# Design review: an antibody Fv against an antitoxin-like protein

The target was the antitoxin Xre/MbcA/ParS-like toxin-binding domain-containing protein from Gammaproteobacteria.

Target sequence: MPYTVYIKLAEDAGLEQKEPYRFAEVLKAATDLFEGDKARARQWLLNPVRGLGGRRPIEMLATSAGAEAVLNLIGRLEHGVAV

Starting Fv, numbered sequentially along each chain: VH: EVQLVESGGGLVQPGGSLRLSCAASGFNFSYAYMNWVRQAPGKGLEWVGEIRNEKNGGTTHYAESVKGRFTISRDDSKNSLYLQMNSLKTEDTAVYYCARRYTQDSNGDPGGTGLDPWGQGTTVTVSS VL: DIVMTQTPLSLSVTPGQPASISCKSSQSLLDSYGYTYFNWVLQKPGQSPQRLIYEASNRDSGVPDRFSGSGSGTDFTLKISRVEAEDVGVYYCMQAYSGYTFGQGTKLEIK

Predicted starting complex, target first:
């Protein structure tokens, strides 16, 4: 259940548990980036990322623009700059 | 241990066809983008093409020198990558390597995009 | 296509001496997120290529600290502080920004 996973991650990150933007998409994209390694993907979501200006992906999901930024970064890291 | 093993190389005449295989083990092949890179005798490395994973459409990209003649495919149920080479030219003579697109650094964090690992290579000779 | 130009194409080095290899790309390899899509690859004699340095400056697992990479944007350098016999081979720079292209290679030999 993606929402159950969000609740656990929000608790681990010390965030208030509010309805996130596009969490199911982000979780799947991050898991795919880590080649199906769910544990690694969840740790990535909880930790500062330099491609997001040092912000944590999980906290970015508080806004639609933040969710889009996370998805765009994952796409860049997986696919490269140009296809 | 992550391994890539190429096979199917041999001697073929110009205009002929040959199919190379790459057997993968030790990683989640179905998630990986896979590549072919070749090296002509005494020459440097030349990228041939890449195939994405199925969730990203299984799309392929080729170097201009092989476009229209070579086709990359994959069979995730067999952990195998293929290169179909048609209309072969003497310039296609090379050792052909398969290589995995790898985006993680030594700590497992994304951002280290490159080709790792590479197979041992299989030799294709195109000659009359 | 992004062209990668290496200099020199050949080095002959006395053991224990330093070596330096330069690579220039025809366009920046730095993306808008701050990631650099540049690698160094080593092919030892009779072996297949292996990744040596990723993202311009990070040593791959098991690479000795006498290897260091630097550079940004379009200009990149690989340095070996003290060359050893096991370092012989051909060094390729490689971009992964848009597809993949390699430099011509630099053959490192021991005098």
């Amino acid at each position: 259940m993606p929402y159950t996973v969000y609740i656990k991650l929000a608790e681990d990150a010390g965030l208030e548990q509010k309805e996130p933007y596009r969490f199911a998409e982000v979780l799947k994209a991050a898991t795919d980036l880590f080649e199906g390694d769910k544990a690694r993907a969840r740790q990535w979501l909880l930790n500062p990322v330099r491609g997001l200006g040092g912000r944590r992906p999980i906290e970015m999901l508080a806004t639609s623009a933040g969710a889009e930024a996370v998805l765009n970064l994952i796409g860049r890291l997986e696919h490269g700059v140009a296809v | 241990e992550v391994q890539l093993v190429e096979s199917g190389g041999g001697l073929v005449q110009p205009g002929g066809s040959l199919r190379l295989s790459c057997a993968a083990s030790g990683f989640n092949f179905s998630y990986a983008y896979m590549n072919w890179v070749r090296q002509a005798p005494g020459k440097g490395l030349e990228w041939v093409g890449e195939i994405r994973n199925e969730k990203n459409g299984g799309t392929t990209h080729y170097a201009e020198s092989v476009k229209g003649r070579f086709t990359i495919s994959r069979d995730d149920s067999k952990n195998s990558l293929y290169l179909q080479m048609n209309s072969l030219k003497t310039e296609d003579t090379a050792v052909y390597y398969c290589a995995r697109r790898y985006t993680q650094d030594s700590n497992g964090d994304p951002g280290g995009t490159g080709l790792d690992p590479w197979g041992q290579g299989t030799t294709v000779t195109v000659s009359s | 296509d992004i062209v990668m130009t290496q200099t020199p194409l050949s080095l002959s080095v006395t053991p224990g001496q330093p070596a330096s290899i330069s690579c220039k790309s025809s366009q920046s390899l730095l993306d808008s997120y701050g990631y650099t899509y540049f690698n160094w690859v080593l092919q030892k004699p009779g072996q297949s290529p292996q990744r040596l340095i990723y993202e311009a400056s990070n040593r791959d697992s098991g690479v000795p600290d006498r290897f260091s990479g630097s550079g940004s944007g379009t200009d990149f350098t690989l340095k070996i502080s003290r060359v050893e016999a096991e370092d012989v081979g051909v060094y390729y720079c490689m971009q992964a920004y848009s597809g993949y292209t390699f430099g011509q290679g630099t053959k490192l030999e021991i005098k």

All structures and binding effects described here were predicted by computation, not measured.

## CDR-H3 and the surrounding loops

In trial 1, VH Asn28Ser/Arg101Lys/Gly108Ile/Pro110Val was predicted to diminish binding greatly. In the starting design, VH Pro110 of CDR-H3 sat against a hydrophobic patch of target Leu33, Phe34, Trp44 and Leu77, while VH Arg101 touched target His79. The variant could not be placed reliably, leaving the cause unclear.

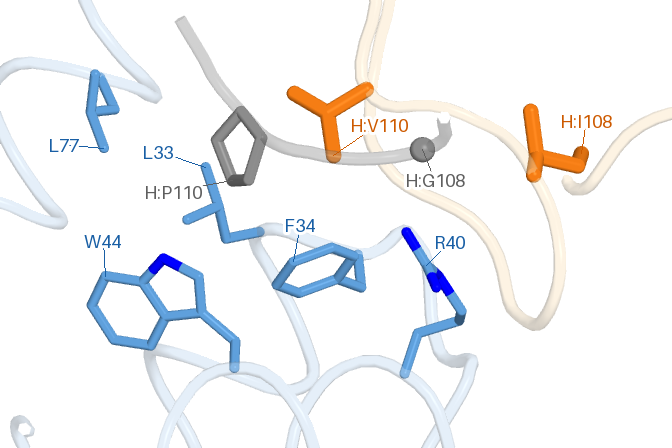
VH Pro110Val/Gly108Ile is overlaid on the earlier pose, with old side chains gray, new ones orange, and target Leu33, Phe34, Arg40, Trp44 and Leu77 blue. These views use one predicted model apiece and draw its polar contacts as dashes; the text follows the consensus of the predictions, so the two can differ.

Trial 2, VH Asn56Ser/Asp109Tyr with VL Glu55Asp/Tyr97Trp, reduced predicted binding. VH Asn56 had hydrogen-bonded to target Glu78, and VL Glu55 had formed a salt bridge with target Arg50. Shorter side chains may not have reached these partners, but no dependable pose emerged to confirm this.

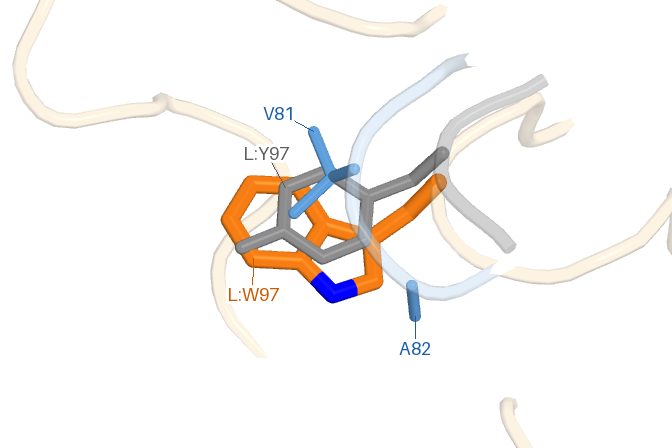
VL Tyr97Trp is shown beside target Val81 and Ala82.

Trial 3 combined VH Tyr33Phe/Lys55Phe with VL Tyr33Met/Tyr97Phe and was expected to reduce affinity sharply. The new geometry was uncertain, but phenylalanine could supply neither the hydrogen bond from VH Tyr33 to target His79 nor the salt bridges from VH Lys55 to target Asp32 and Glu78.

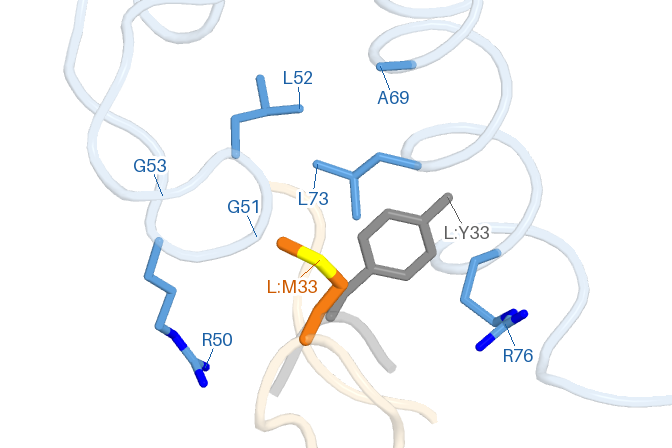
VL Tyr33Met is overlaid on the earlier pose near target Gly51, Leu73 and Arg76.

In trial 4, VH Tyr31Lys/Lys55Phe/Gln104Phe with VL Tyr33Met greatly reduced predicted binding. VH Tyr31 had covered target Asp32, Glu35 and Gly36, and VL Tyr33 had lain across target Gly51, Asn72, Leu73 and Arg76. Losing both rings plausibly mattered, although the new contacts could not be determined.

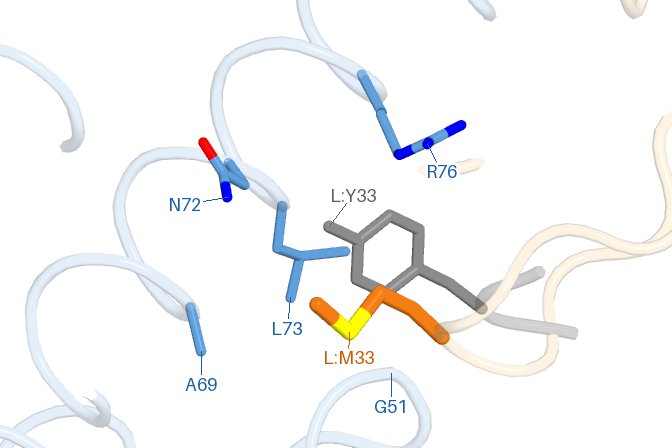
VL Tyr33Met appears with target Gly51, Asn72, Leu73 and Arg76.

Trial 5, VH Tyr33Asn with VL Asp31Trp/Tyr35Ile/Tyr97Leu, was predicted to diminish binding severely. In CDR-L1, it removed the VL Asp31 charge that paired with target Arg76 and the VL Tyr35 ring that met target Arg50, Gly51, Leu73 and Leu77. Again, there was no trustworthy pose.

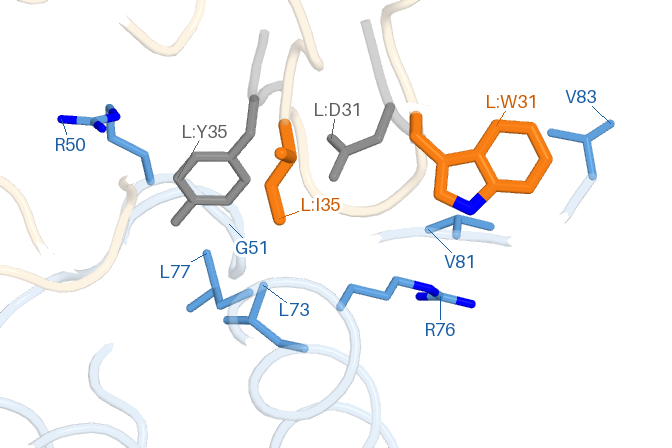
VL Tyr35Ile/Asp31Trp is drawn with target Arg50, Gly51, Leu73, Arg76 and Leu77.

## CDR-H3 at the hydrophobic patch

Trial 6, VH Thr103Leu/Asp105Ser, was predicted to boost binding and became the best design so far. VH Thr103 had only grazed target Leu33 and Leu77; leucine settled against Leu33, and its backbone hydrogen-bonded to target Arg40. VH Ser105, replacing an unengaged aspartate, also bonded to that arginine, as did VH Tyr102, while VH Asp109 gained a salt bridge to target Arg50. Better nonpolar fit and these polar links may both have contributed.

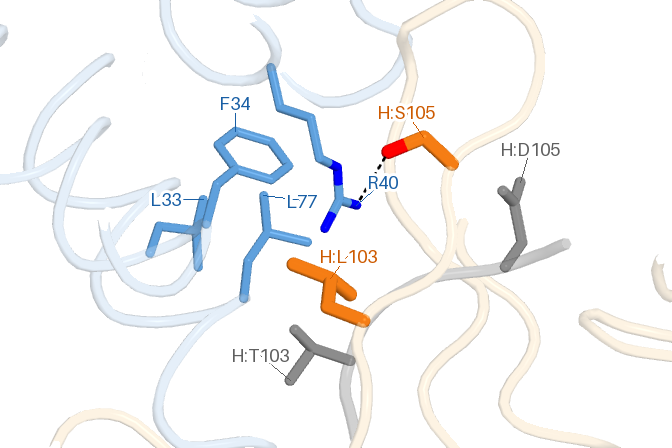
VH Thr103Leu/Asp105Ser is shown with target Leu33, Phe34, Arg40 and Leu77.

Built on that design, trial 7, VH Leu103Phe/Asp109Asn, reduced predicted binding. The phenylalanine reached beyond target Leu33 to Phe34 and Leu77, but neutral VH Asn109 gave up the salt bridge and hydrogen bond to target Arg50. VH Pro110 also left target Phe34, so the larger ring may have displaced a neighbour.

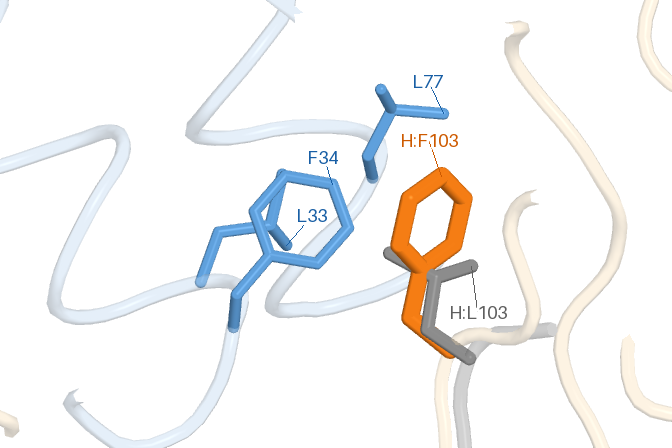
VH Leu103Phe appears beside target Leu33, Phe34 and Leu77.

Trial 8, VH Gly58Tyr/Pro110Ile/Gly112Pro/Thr113Gly, was expected to enhance affinity, and all four mutations joined the best design so far. VH Ile110 kept the proline's contacts with target Phe34 and Trp44 and regained Leu33, lost in trial 6. VH Pro112 brushed target Leu77, while VH positions 58 and 113 made no lasting contact. Fuller coverage of the patch or a reshaped loop could explain the gain.

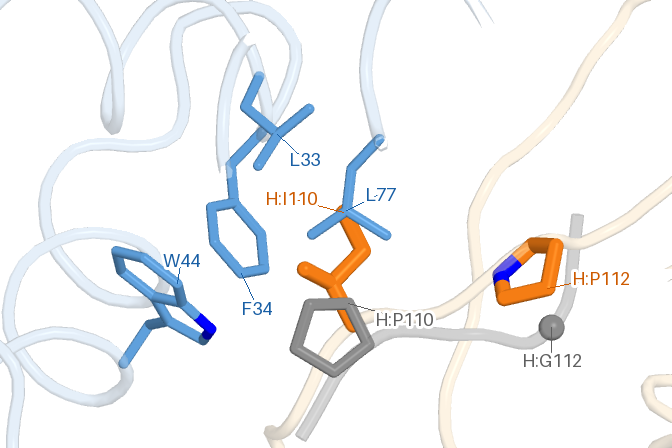
VH Pro110Ile/Gly112Pro is drawn with target Leu33, Phe34, Trp44 and Leu77.

## The tyrosines and their polar neighbours

In trial 9, VH Tyr31Lys with VL Asp31Tyr was predicted to diminish binding greatly. The pair removed the ring over target Asp32, Glu35 and Gly36 and the charge facing target Arg76. Either loss could have mattered; the complex was too uncertain to tell.

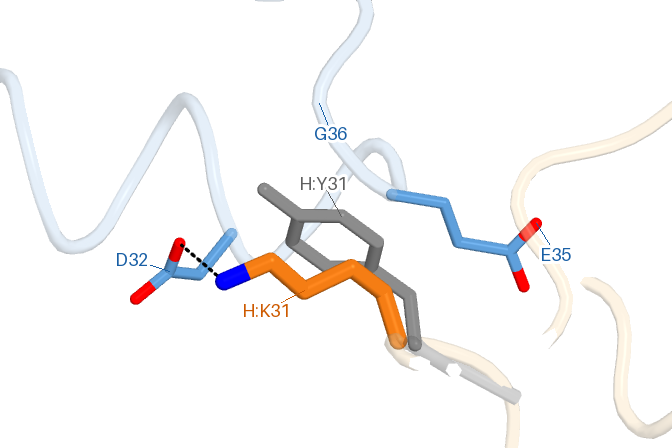
VH Tyr31Lys is shown near target Asp32, Glu35 and Gly36.

Trial 10, VH Tyr33Arg with VL Tyr35Leu, strongly reduced predicted binding. The arginine still hydrogen-bonded to target Glu78 and His79, through their backbone. The leucine, however, only skimmed target Arg50, Leu73 and Leu77 and lost the bond to the Gly51 backbone, suggesting that hydrophobicity alone could not replace tyrosine's reach and hydroxyl.

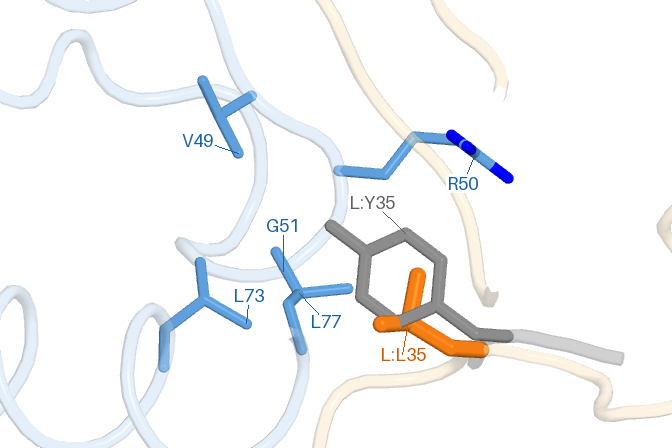
VL Tyr35Leu appears with target Arg50, Gly51, Leu73 and Leu77.

Trial 11 introduced VH Tyr31Asn/Asn56Arg/Arg101Lys/Tyr102His and was expected to reduce affinity sharply. VH Arg56 turned a hydrogen bond with target Glu78 into a salt bridge, apparently too little to offset the losses. VH Asn31 scarcely reached the tyrosine's former partners, VH Lys101 dropped a bond to the target Leu77 backbone, and VH His102 lost target Arg40.

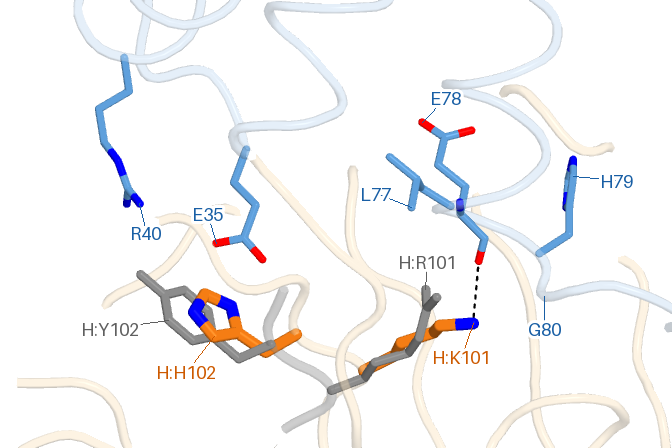
VH Arg101Lys/Tyr102His is drawn with target Glu35, Arg40, Leu77 and Glu78.

With VH Arg52Thr/Tyr102His/Pro112Tyr and VL Tyr97Phe in trial 12, predicted binding was reduced. Hydrogen bonds disappeared from VH position 52 to target His79, VH position 102 to target Arg40, and the VL Tyr97 backbone to target Ala82. Since VL Phe97 still touched target Val81, these polar losses offered a likely explanation.

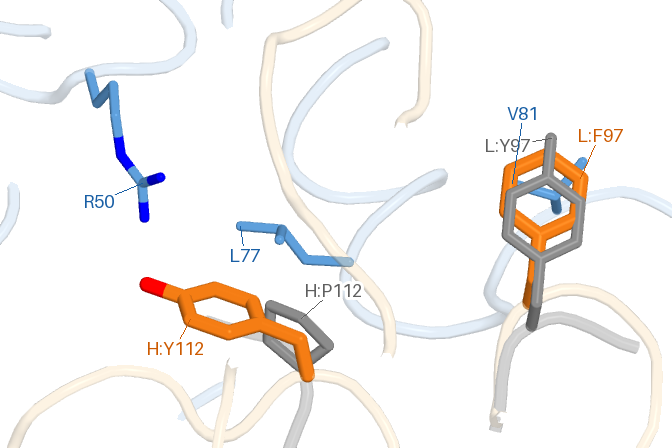
VL Tyr97Phe and VH Pro112Tyr are shown with target Arg50, Leu77 and Val81.

## CDR-H3 and the target's C-terminal segment

Trial 13, VH Tyr58Gly/Leu103Thr/Ser105Asp/Ile110Pro, restored four starting residues and was predicted to diminish binding. VH Pro110 met the same target residues as isoleucine, whereas VH Thr103 made only glancing contact with target Leu33. This hinted that the leucine was useful, although backbone bonds to target Glu78 and His79 were also lost elsewhere.

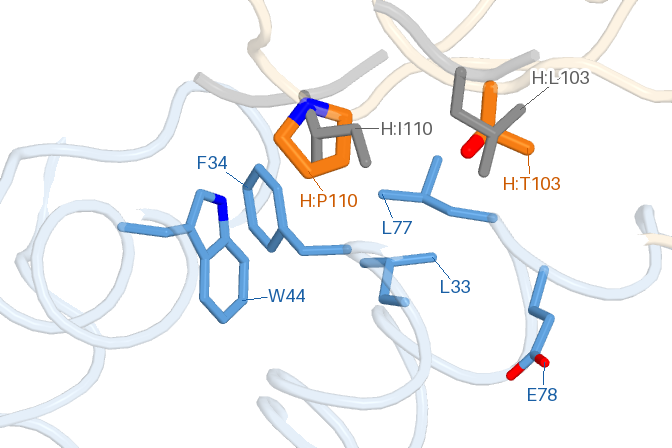
VH Ile110Pro/Leu103Thr appears with target Leu33, Phe34, Trp44 and Leu77.

Trial 14 paired VH Tyr31Leu/Pro112Tyr with VL Glu55Tyr/Tyr97Met, and predicted binding fell steeply. VH Leu31 no longer covered target Gly36, VL Tyr55 lost the salt bridge to target Arg50, and VL Met97 hardly engaged target Val81 and Ala82. A new hydrogen bond from VH Tyr112 to the target Gly80 backbone evidently did not compensate.

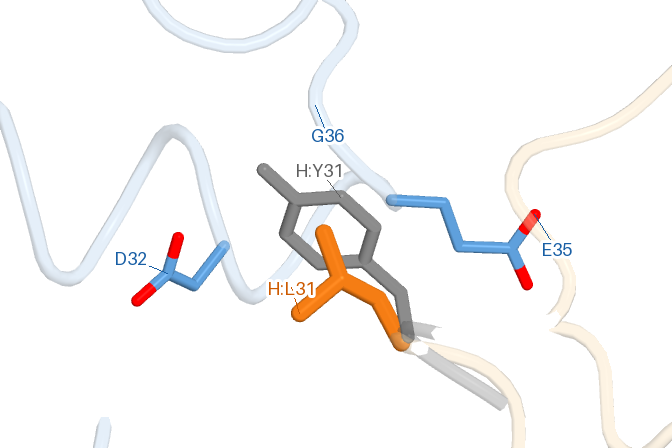
VH Tyr31Leu is drawn beside target Asp32, Glu35 and Gly36.

In trial 15, VH Asn56Pro with VL Tyr37Val was expected to reduce affinity. Proline could not donate the asparagine's hydrogen bond to target Glu78, and valine appeared too short to reach target Val81 as the tyrosine had.

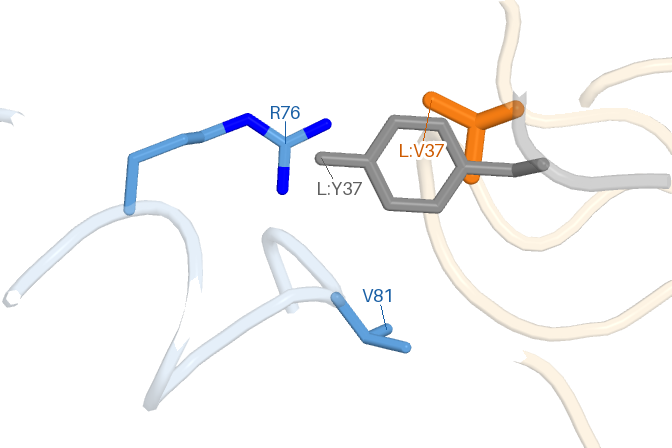
VL Tyr37Val is shown with target Arg76 and Val81.

## CDR-H1 and the target's charged surface

Trial 16, VH Tyr31Lys/Tyr102Leu/Ile110Pro with VL Ser98Gly, greatly reduced predicted binding. VH Lys31 formed a salt bridge with target Asp32, but lost target Gly36 and approached target Lys28, a possible source of repulsion. VH Leu102 also lacked the tyrosine's hydrogen bond to target Arg40.

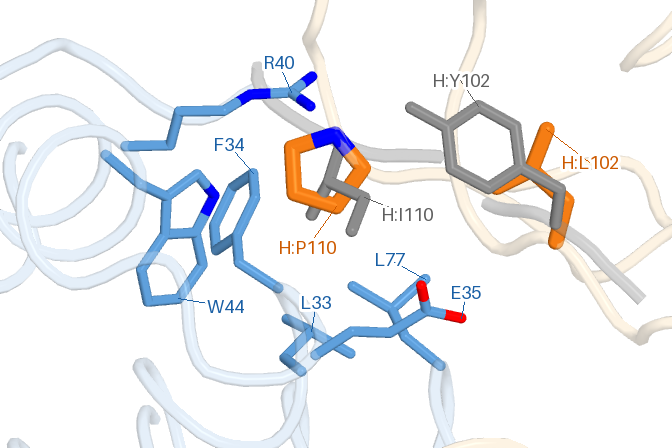
VH Ile110Pro/Tyr102Leu appears with target Leu33, Phe34, Arg40 and Trp44.

Trial 17, VH Ala32Gly/Arg52Lys/Asp109Ser with VL Ser32Thr, left predicted binding essentially unchanged and was not carried forward. The VH Asp109 salt bridge to target Arg50 vanished, as did hydrogen bonds from VH Arg52 to target His79 and VL Ser32 to target Arg76. They may have been dispensable, or offset by new contacts from VH Gln104 to target Phe34 and Arg40 and from VL Gly34 to target Arg50.

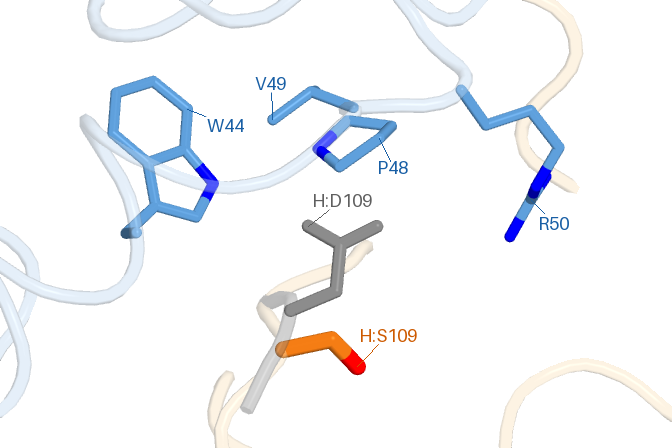
VH Asp109Ser is drawn with target Trp44, Pro48, Val49 and Arg50.

Trial 18, VH Tyr31Asp/Ala32Ser, was predicted to diminish binding severely. VH Ser32 gained a hydrogen bond to target Glu35, but VH Asp31 lost target Asp32 and Gly36. Repulsion from this acidic surface was possible, yet the missing ring better fitted the similar outcomes with lysine, asparagine and leucine.

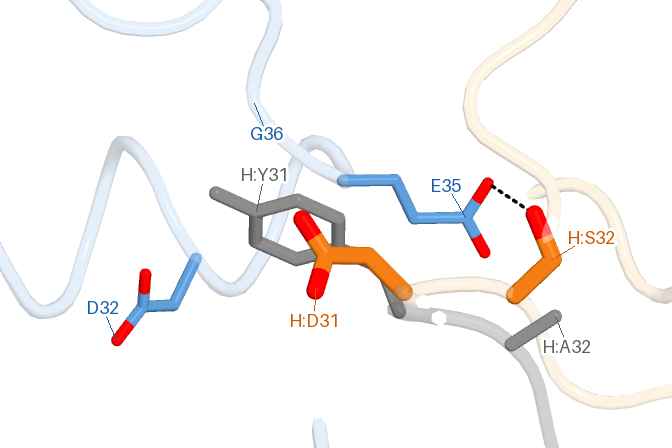
VH Tyr31Asp/Ala32Ser is shown beside target Asp32, Glu35 and Gly36.

## The whole interface

The best design overall came from trial 8 and carried VH Gly58Tyr/Thr103Leu/Asp105Ser/Pro110Ile/Gly112Pro/Thr113Gly, with VL unchanged. Its predicted binding was greatly improved over the start, and its interface was modelled with moderate confidence.

Final sequence: VH: EVQLVESGGGLVQPGGSLRLSCAASGFNFSYAYMNWVRQAPGKGLEWVGEIRNEKNGYTTHYAESVKGRFTISRDDSKNSLYLQMNSLKTEDTAVYYCARRYLQSSNGDIGPGGLDPWGQGTTVTVSS VL: DIVMTQTPLSLSVTPGQPASISCKSSQSLLDSYGYTYFNWVLQKPGQSPQRLIYEASNRDSGVPDRFSGSGSGTDFTLKISRVEAEDVGVYYCMQAYSGYTFGQGTKLEIK

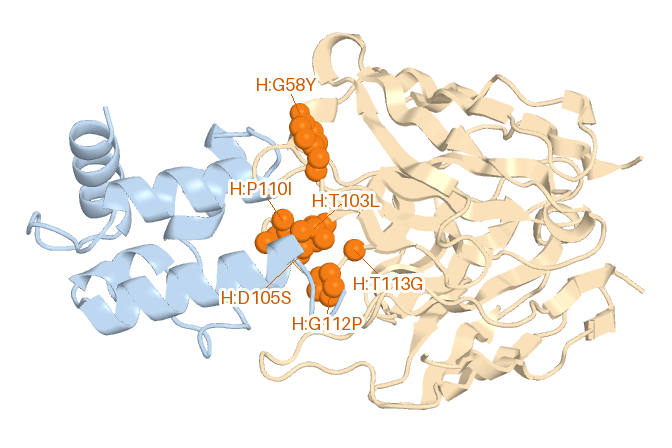
The final complex shows the target in pale blue, the binder in pale orange, and side chains differing from the start as orange spheres.

The predictions favored aliphatic side chains, VH Leu103 and Ile110, against the patch around target Leu33, Phe34 and Trp44, with VH Tyr102 hydrogen-bonding to target Arg40. They also favored keeping tyrosines at VH 31, over target Asp32, Glu35 and Gly36; at VH 33, by target Glu78 and His79; at VL 33 and 35, around target Gly51 and Leu73; and at VL 37 and 97, against target Val81. The preferred polar partners were VH Lys55 for target Asp32 and Glu78, VH Asn56 for target Glu78, VH Arg101 for the nearby target backbone, VL Asp31 for target Arg76 and VL Glu55 for target Arg50.

Because no mutation was tried alone, these assignments remained inferences. The predictions argued most consistently against replacing the contacting tyrosines, especially VH Tyr31, or removing the charges of VH Lys55, VL Asp31 and VL Glu55.